# Editing a nanobody against a PTS EIIA domain

Our target is a PTS EIIA type-1 domain-containing protein from Actinomycetes: MSLSVLTPLPGTVVAIEDVPDAVFAQKFVGPGVAVDPIRNGQDVTVLAPVSGKLAKIHPHAFVILTEAGVGVLVHLGLDTVTLQGKGFELHAKEGSQVSVGDPVVTWNPTAIEALGFNPICPVITMEVAEENLALPQPGTAVNTGDKLLSVN

Our starting binder is this nanobody: EVQLVESGGGLVQPGGSLRLSCAASGFTINSSTIIGWVRRAPGKGEELVARLPLRRNFTSYADSVKGRFTISADISKNTAYLQMNSLRVEDTAVYYCARFRKYPVLEPNPYDYWGQGTLVTVSS

The predicted pose of the binder on its target:
Amino acid sequence: MSLSVLTPLPGTVVAIEDVPDAVFAQKFVGPGVAVDPIRNGQDVTVLAPVSGKLAKIHPHAFVILTEAGVGVLVHLGLDTVTLQGKGFELHAKEGSQVSVGDPVVTWNPTAIEALGFNPICPVITMEVAEENLALPQPGTAVNTGDKLLSVN
Amino acid sequence: EVQLVESGGGLVQPGGSLRLSCAASGFTINSSTIIGWVRRAPGKGEELVARLPLRRNFTSYADSVKGRFTISADISKNTAYLQMNSLRVEDTAVYYCARFRKYPVLEPNPYDYWGQGTLVTVSS
Repeated sequence: MSLSVLTPLPGTVVAIEDVPDAVFAQKFVGPGVAVDPIRNGQDVTVLAPVSGKLAKIHPHAFVILTEAGVGVLVHLGLDTVTLQGKGFELHAKEGSQVSVGDPVVTWNPTAIEALGFNPICPVITMEVAEENLALPQPGTAVNTGDKLLSVN
Repeated sequence: EVQLVESGGGLVQPGGSLRLSCAASGFTINSSTIIGWVRRAPGKGEELVARLPLRRNFTSYADSVKGRFTISADISKNTAYLQMNSLRVEDTAVYYCARFRKYPVLEPNPYDYWGQGTLVTVSS
């Protein structure tokens, strides 16, 4: 019944409306939250927030399609498609089955920010009604593997 | 050959209404289709106005048009619509109907097809 979406990387919860990117903030991709990652200079391995098929993957973003048909998108930073994979190391292959907690991509939020990009990471449930989500309070500190949100 | 043909644009006074149509050919609008409207005002970049993923029927709108515009589709006519109410001068733009790729934020080009556009002018 309920789908738990786990935190893919550590940081602070930001309301999706407060992401400085109109496509995310206006929920054209779907409802969800963002995680504003820790800037400690270290590489971060982003983990699968749900189990499912890795329906699409680029160095900067991925979508996992759950058995229930919910698409969960994690986008690493804003406008990072323009980096063409620079600064991202993939650990999973498009079309493969992943389990929650599997490594997907390693990147460095501090390094991405130093290049002039906002490293905030939208975590979106695609084609889900917002009233079916249970969202965390903005400002909540989250660690990898914590429950980030649920789809009811 | 996939085509999207917009119609219904024109000149309208502030506060007025228009209904835009987007006739699709070369494919059938169905539950796997994501269709929407994009506008381009003179001297401005493109703005995504409305998006309708038919599978789940979860519409989304730009904040600037929320409560005034409604996107819909009539599968039997293979046509999508944008009902625009309470029009403002700043709604003046060329409006394009577009078919979205399934995962548009992952792609440099979020649309796989769009039409020639229809001009909407809102002026007194």

The site includes nonpolar target residues such as Val23, Phe24, Phe28, Val29 and Leu73, along with Lys56, several histidines and the acidic Glu127. The binder meets it with CDR2, CDR3 and some framework. Numbering runs sequentially along each chain, without an antibody scheme. Nothing here is measured: every structure and outcome is a prediction. Each round edits the best design so far, which we call the parent.

## Round 1: Asn57Gly

Asn57Gly, in CDR2, comes out level with the parent in the prediction. Asparagine has no stable contact, and glycine only grazes target Glu127, while binder Arg56 slips off that glutamate. We keep the parent.

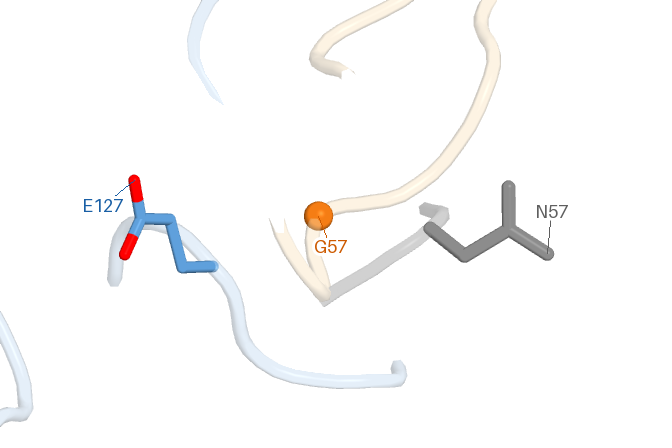
Asn57Gly near target Glu127, with the old side chain gray, the new one orange and target residues blue. Only one of the repeated predictions is pictured each time, with dashes for its possible hydrogen bonds; the text follows the consensus of the predictions, so the two can differ.

## Round 2: Val105Pro

In CDR3, Val105Pro comes out behind. Valine rests against target Phe24, Val29 and His75. Proline keeps the first two and shows backbone hydrogen bonds to target His60 and His75, so the contacts don't readily explain the setback. Valine stays.

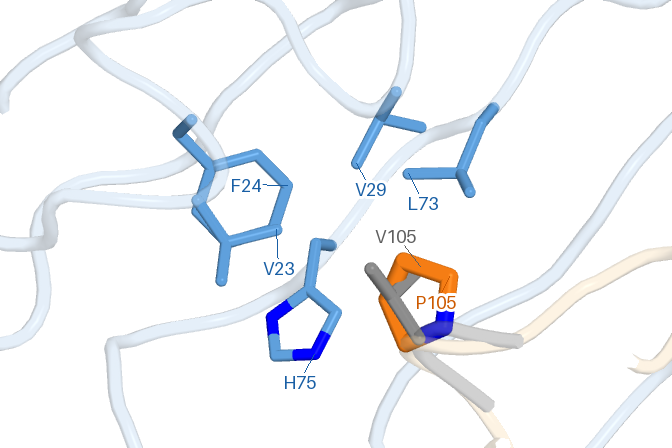
Val105Pro among target Phe24, Val29 and His75.

## Round 3: Arg56Asn

The prediction puts Arg56Asn, in CDR2, ahead. Where arginine only leans on target Glu127, asparagine hydrogen-bonds to it. Binder Arg51 trades its packing on target Phe28 for a salt bridge to Glu127, and binder Ser60 bonds to the Phe28 backbone. The shorter side chain may let these polar groups pair up better. This becomes the parent.

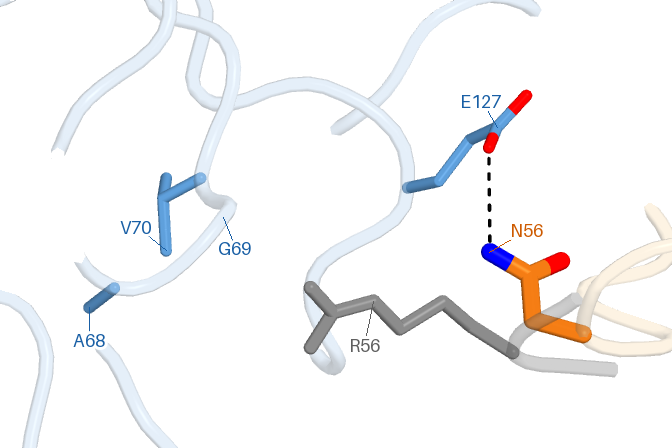
Arg56Asn beside target Gly69 and Glu127.

## Round 4: Pro53Ala and Asn56Thr

Together, the CDR2 edits Pro53Ala and Asn56Thr come out ahead. Alanine touches target Glu127 as proline does. Threonine, carrying both a hydroxyl and a methyl, keeps the hydrogen bond to that glutamate and adds packing. Binder Phe58 and Val105 also reach target Val29 and Leu73, respectively. We can't divide the credit, and both edits carry forward.

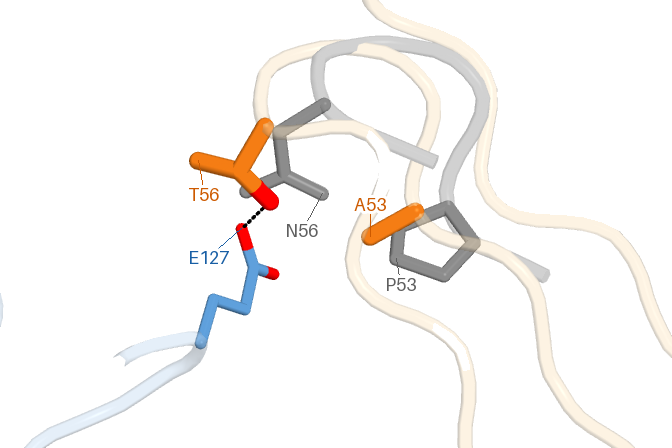
Pro53Ala and Asn56Thr around target Glu127.

## Round 5: Asn30Ser and Pro104Trp

Asn30Ser in CDR1, with Pro104Trp in CDR3, moves ahead in the prediction. Binder position 30 has no lasting contact either way. Pro104 has none either, but tryptophan covers target Val23, Phe28 and Val29, and binder Leu106 gains a backbone hydrogen bond to target His60. A broad ring on a greasy patch is the likely explanation, though it isn't tested alone. We keep both.

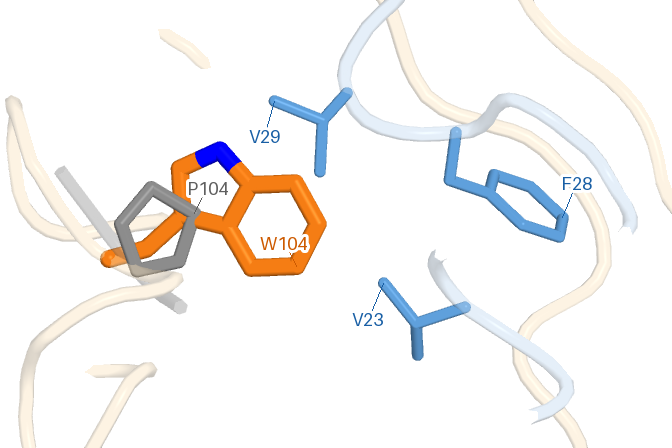
Pro104Trp with target Val23, Phe28 and Val29.

## Round 6: Ala53Pro and Trp104Pro

With Ala53Pro and Trp104Pro, the design falls far behind. Binder position 53 still touches target Glu127, but position 104 lets go of target Val23, Phe28 and Val29, and the bond to target His60 disappears. That points toward the missing ring, although two edits are involved. Neither is kept.

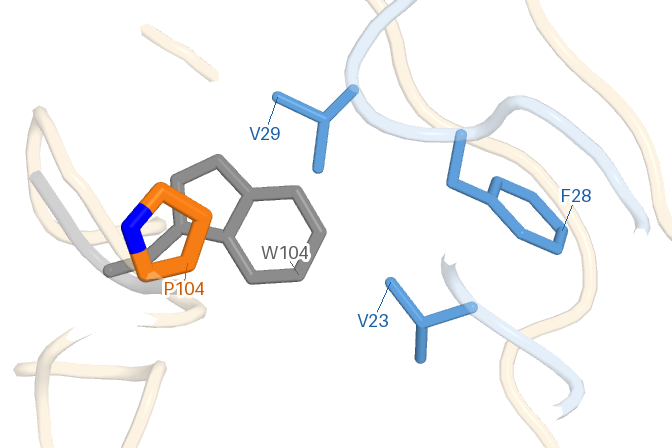
Trp104Pro with target Val23, Phe28 and Val29.

## Round 7: Trp104Phe and Val105Pro

Trp104Phe plus Val105Pro finishes about even with the parent, which stays. The smaller ring holds target Val23 and Val29 but misses Phe28. Proline matches valine's contacts with target Phe24, Val29 and Leu73. Recall that Val105Pro alone comes out behind in round 2, so its effect may depend on its neighbors.

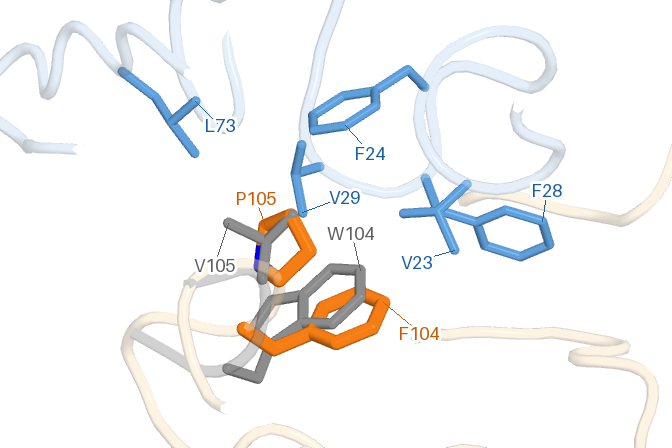
Trp104Phe and Val105Pro facing target Val23, Phe24, Phe28, Val29 and Leu73.

## Round 8: Tyr103Phe

Tyr103Phe, in CDR3, leaves the prediction essentially unchanged. Either ring lies against target Ala55, Lys56 and Val63, suggesting that the hydroxyl adds little. We stay with tyrosine.

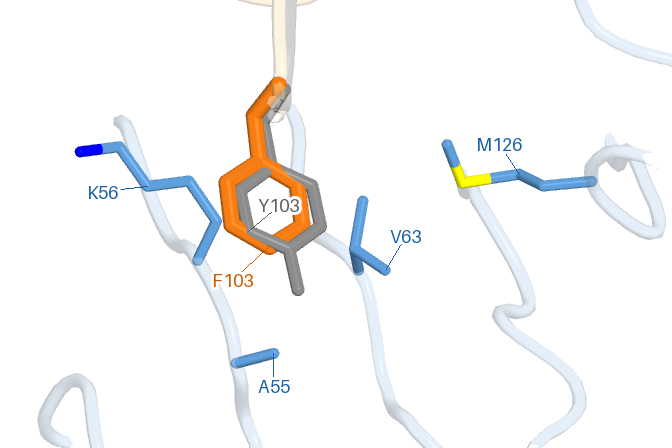
Tyr103Phe beside target Ala55, Lys56 and Val63.

## Round 9: Arg51Asp and Val105Gln

Arg51Asp in CDR2 and Val105Gln in CDR3 land far behind. Arginine bonds to the backbone of target Phe28 and forms a salt bridge with Glu127; aspartate reverses the charge and does neither. Glutamine brings a polar amide to a nonpolar patch and loses target Phe24. Either could be costly, and both are dropped.

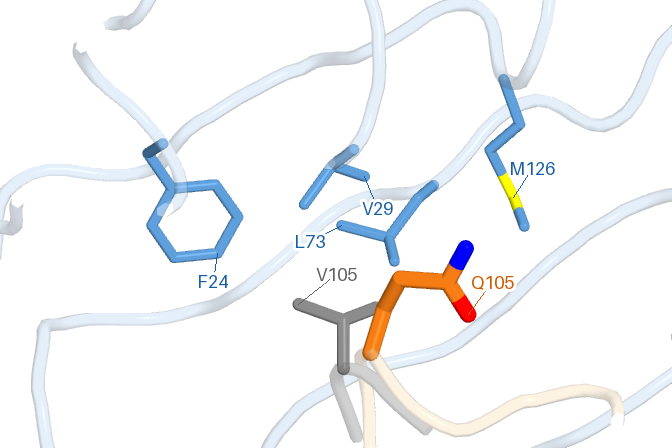
Val105Gln among target Phe24, Val29 and Leu73.

## Round 10: Arg55His and Phe58Asn

The CDR2 pair Arg55His and Phe58Asn comes out behind. Histidine gives up arginine's salt bridge to target Glu127. Asparagine exchanges the ring's packing on target Val29, Gly30 and Glu127 for a hydrogen bond to that glutamate's backbone. Binder Thr56 disengages too, so the new bond probably can't cover the losses. The parent stands.

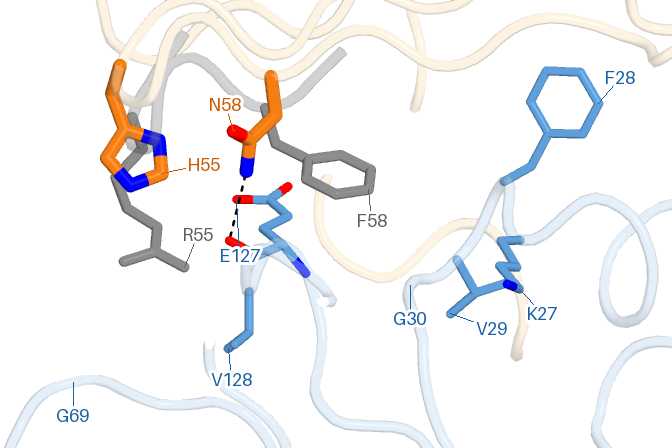
Arg55His and Phe58Asn near target Val29, Gly30 and Glu127.

## Round 11: Val105Tyr

Val105Tyr trails the parent in the prediction. Tyrosine adds target Val23 and His75 but loses Leu73, while binder Thr56, Phe58 and Ser60 each give up a contact. Perhaps the bulkier side chain shifts how CDR2 sits. We keep valine.

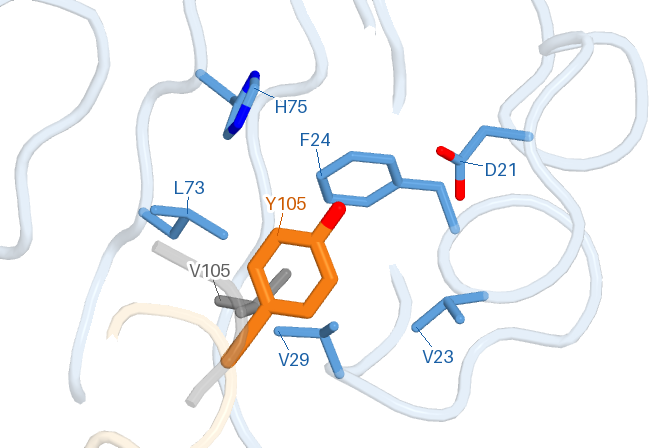
Val105Tyr among target Val23, Phe24, Val29, Leu73 and His75.

## Round 12: Tyr103Arg

Tyr103Arg comes out behind. Arginine finds a hydrogen bond to target His58 and a salt bridge to Glu94, but abandons Ala55 and Val63. Binder Val105 and Leu106 lose contacts as well. Nonpolar packing seems worth more here than the new polar links, and tyrosine remains.

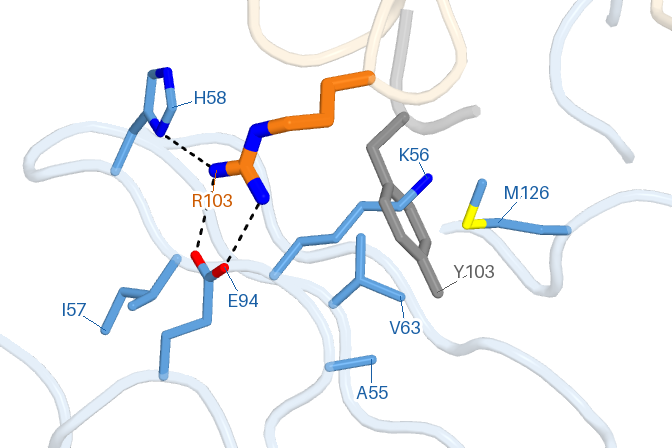
Tyr103Arg near target Lys56, His58, Val63 and Glu94.

## Round 13: Thr56Tyr

The prediction places Thr56Tyr behind. Tyrosine bonds to the backbone of target Gly69 in place of threonine's hold on Glu127, and binder Arg55 loses its salt bridge. Like the original arginine, tyrosine may be too long for this spot. Threonine stays.

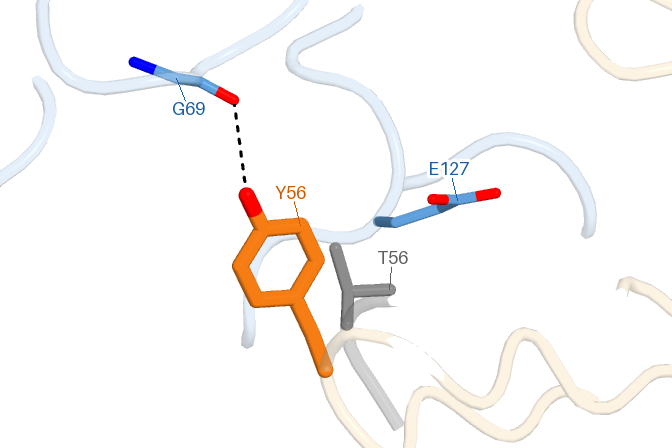
Thr56Tyr with target Gly69 and Glu127.

## Round 14: Arg55Leu and Phe58Tyr

Arg55Leu with Phe58Tyr comes out level, so the parent continues. Leucine forfeits the salt bridge to target Glu127. Tyrosine leaves target Val29 but lies against Gly30, Glu127 and Val128, and bonds to the Lys27 backbone. Set beside round 10, this suggests the bridge can be spared when binder position 58 is aromatic, though tyrosine may be compensating.

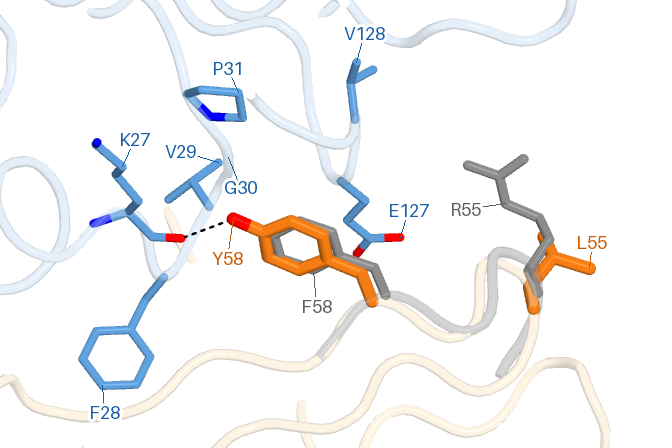
Arg55Leu and Phe58Tyr near target Lys27, Gly30, Glu127 and Val128.

## Round 15: Leu106Phe

Leu106Phe, in CDR3, ends up behind. Both side chains touch target Lys56, His58, Ala61, Phe62, Val63 and Leu73, but the backbone bond to His60 goes. Binder Arg55 and Thr56 also switch from target Glu127's side chain to backbone partners. Extra bulk may be nudging the binder, and we keep leucine.

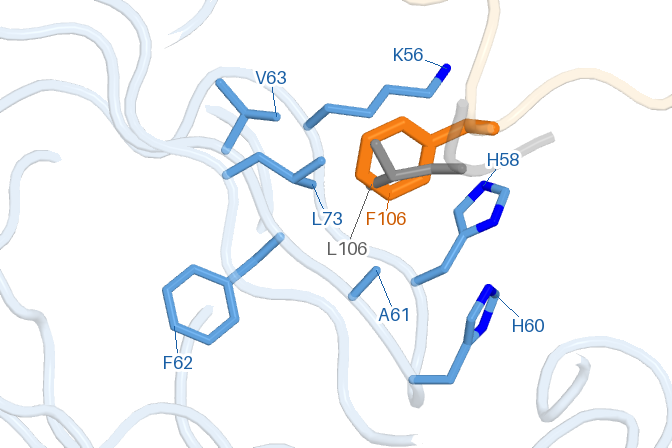
Leu106Phe among target Lys56, His58, His60, Ala61 and Leu73.

## Round 16: Ile34Asp

Ile34Asp, in CDR1, comes out ahead in the prediction. Isoleucine only brushes target Glu127, and aspartate puts a like charge near it, which is normally unfavorable. Binder Arg51 gains packing on target Phe28 and Glu127, while binder Ser60, Ala62 and Leu106 lose contacts. Aspartate might help position Arg51, but the contacts don't settle it. The edit is kept.

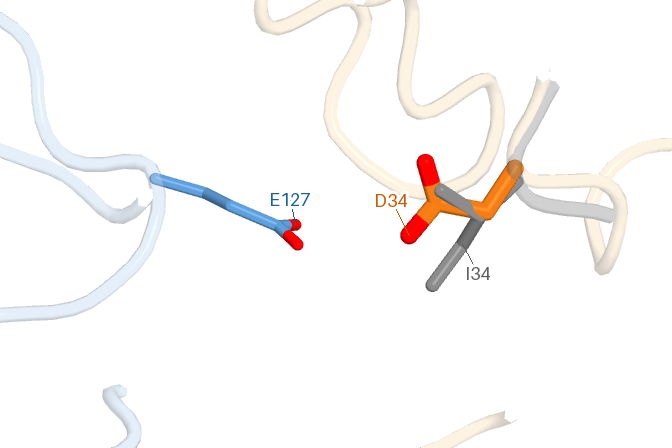
Ile34Asp near target Glu127.

## What this target wants

The best design carries Asn30Ser, Ile34Asp, Pro53Ala, Arg56Thr and Pro104Trp. It comes out far ahead of the start in the prediction, with a confidently modelled interface.

Here is its sequence: EVQLVESGGGLVQPGGSLRLSCAASGFTISSSTDIGWVRRAPGKGEELVARLALRTNFTSYADSVKGRFTISADISKNTAYLQMNSLRVEDTAVYYCARFRKYWVLEPNPYDYWGQGTLVTVSS

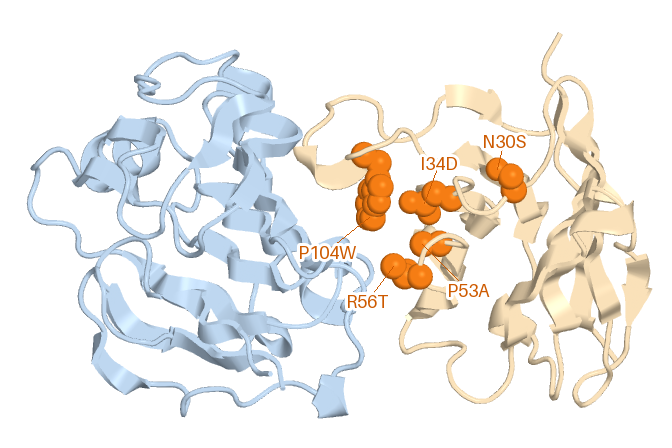
The final complex, with the target pale blue, the binder pale orange and side chains that differ from the start as orange spheres.

In the binder's CDR3, the predictions favor a hydrophobic run: an aromatic ring at 103 against target Lys56 and Val63, another at 104 over target Val23 and Val29, compact valine at 105 by target Phe24, and leucine at 106. Binder Glu107, never edited, pairs with target Lys56.

In CDR2, they favor surrounding target Glu127, with arginine at 51, a small hydrogen-bonding residue at 56 and an aromatic ring at 58, though the evidence for 51 and 58 comes from paired edits. They also favor aspartate at binder position 34, for unclear reasons.

The predictions argue against extra bulk at binder positions 56, 105 and 106, and against arginine at 103. The largest predicted setbacks come in designs that remove the ring at 104 or combine an acid at 51 with a polar residue at 105.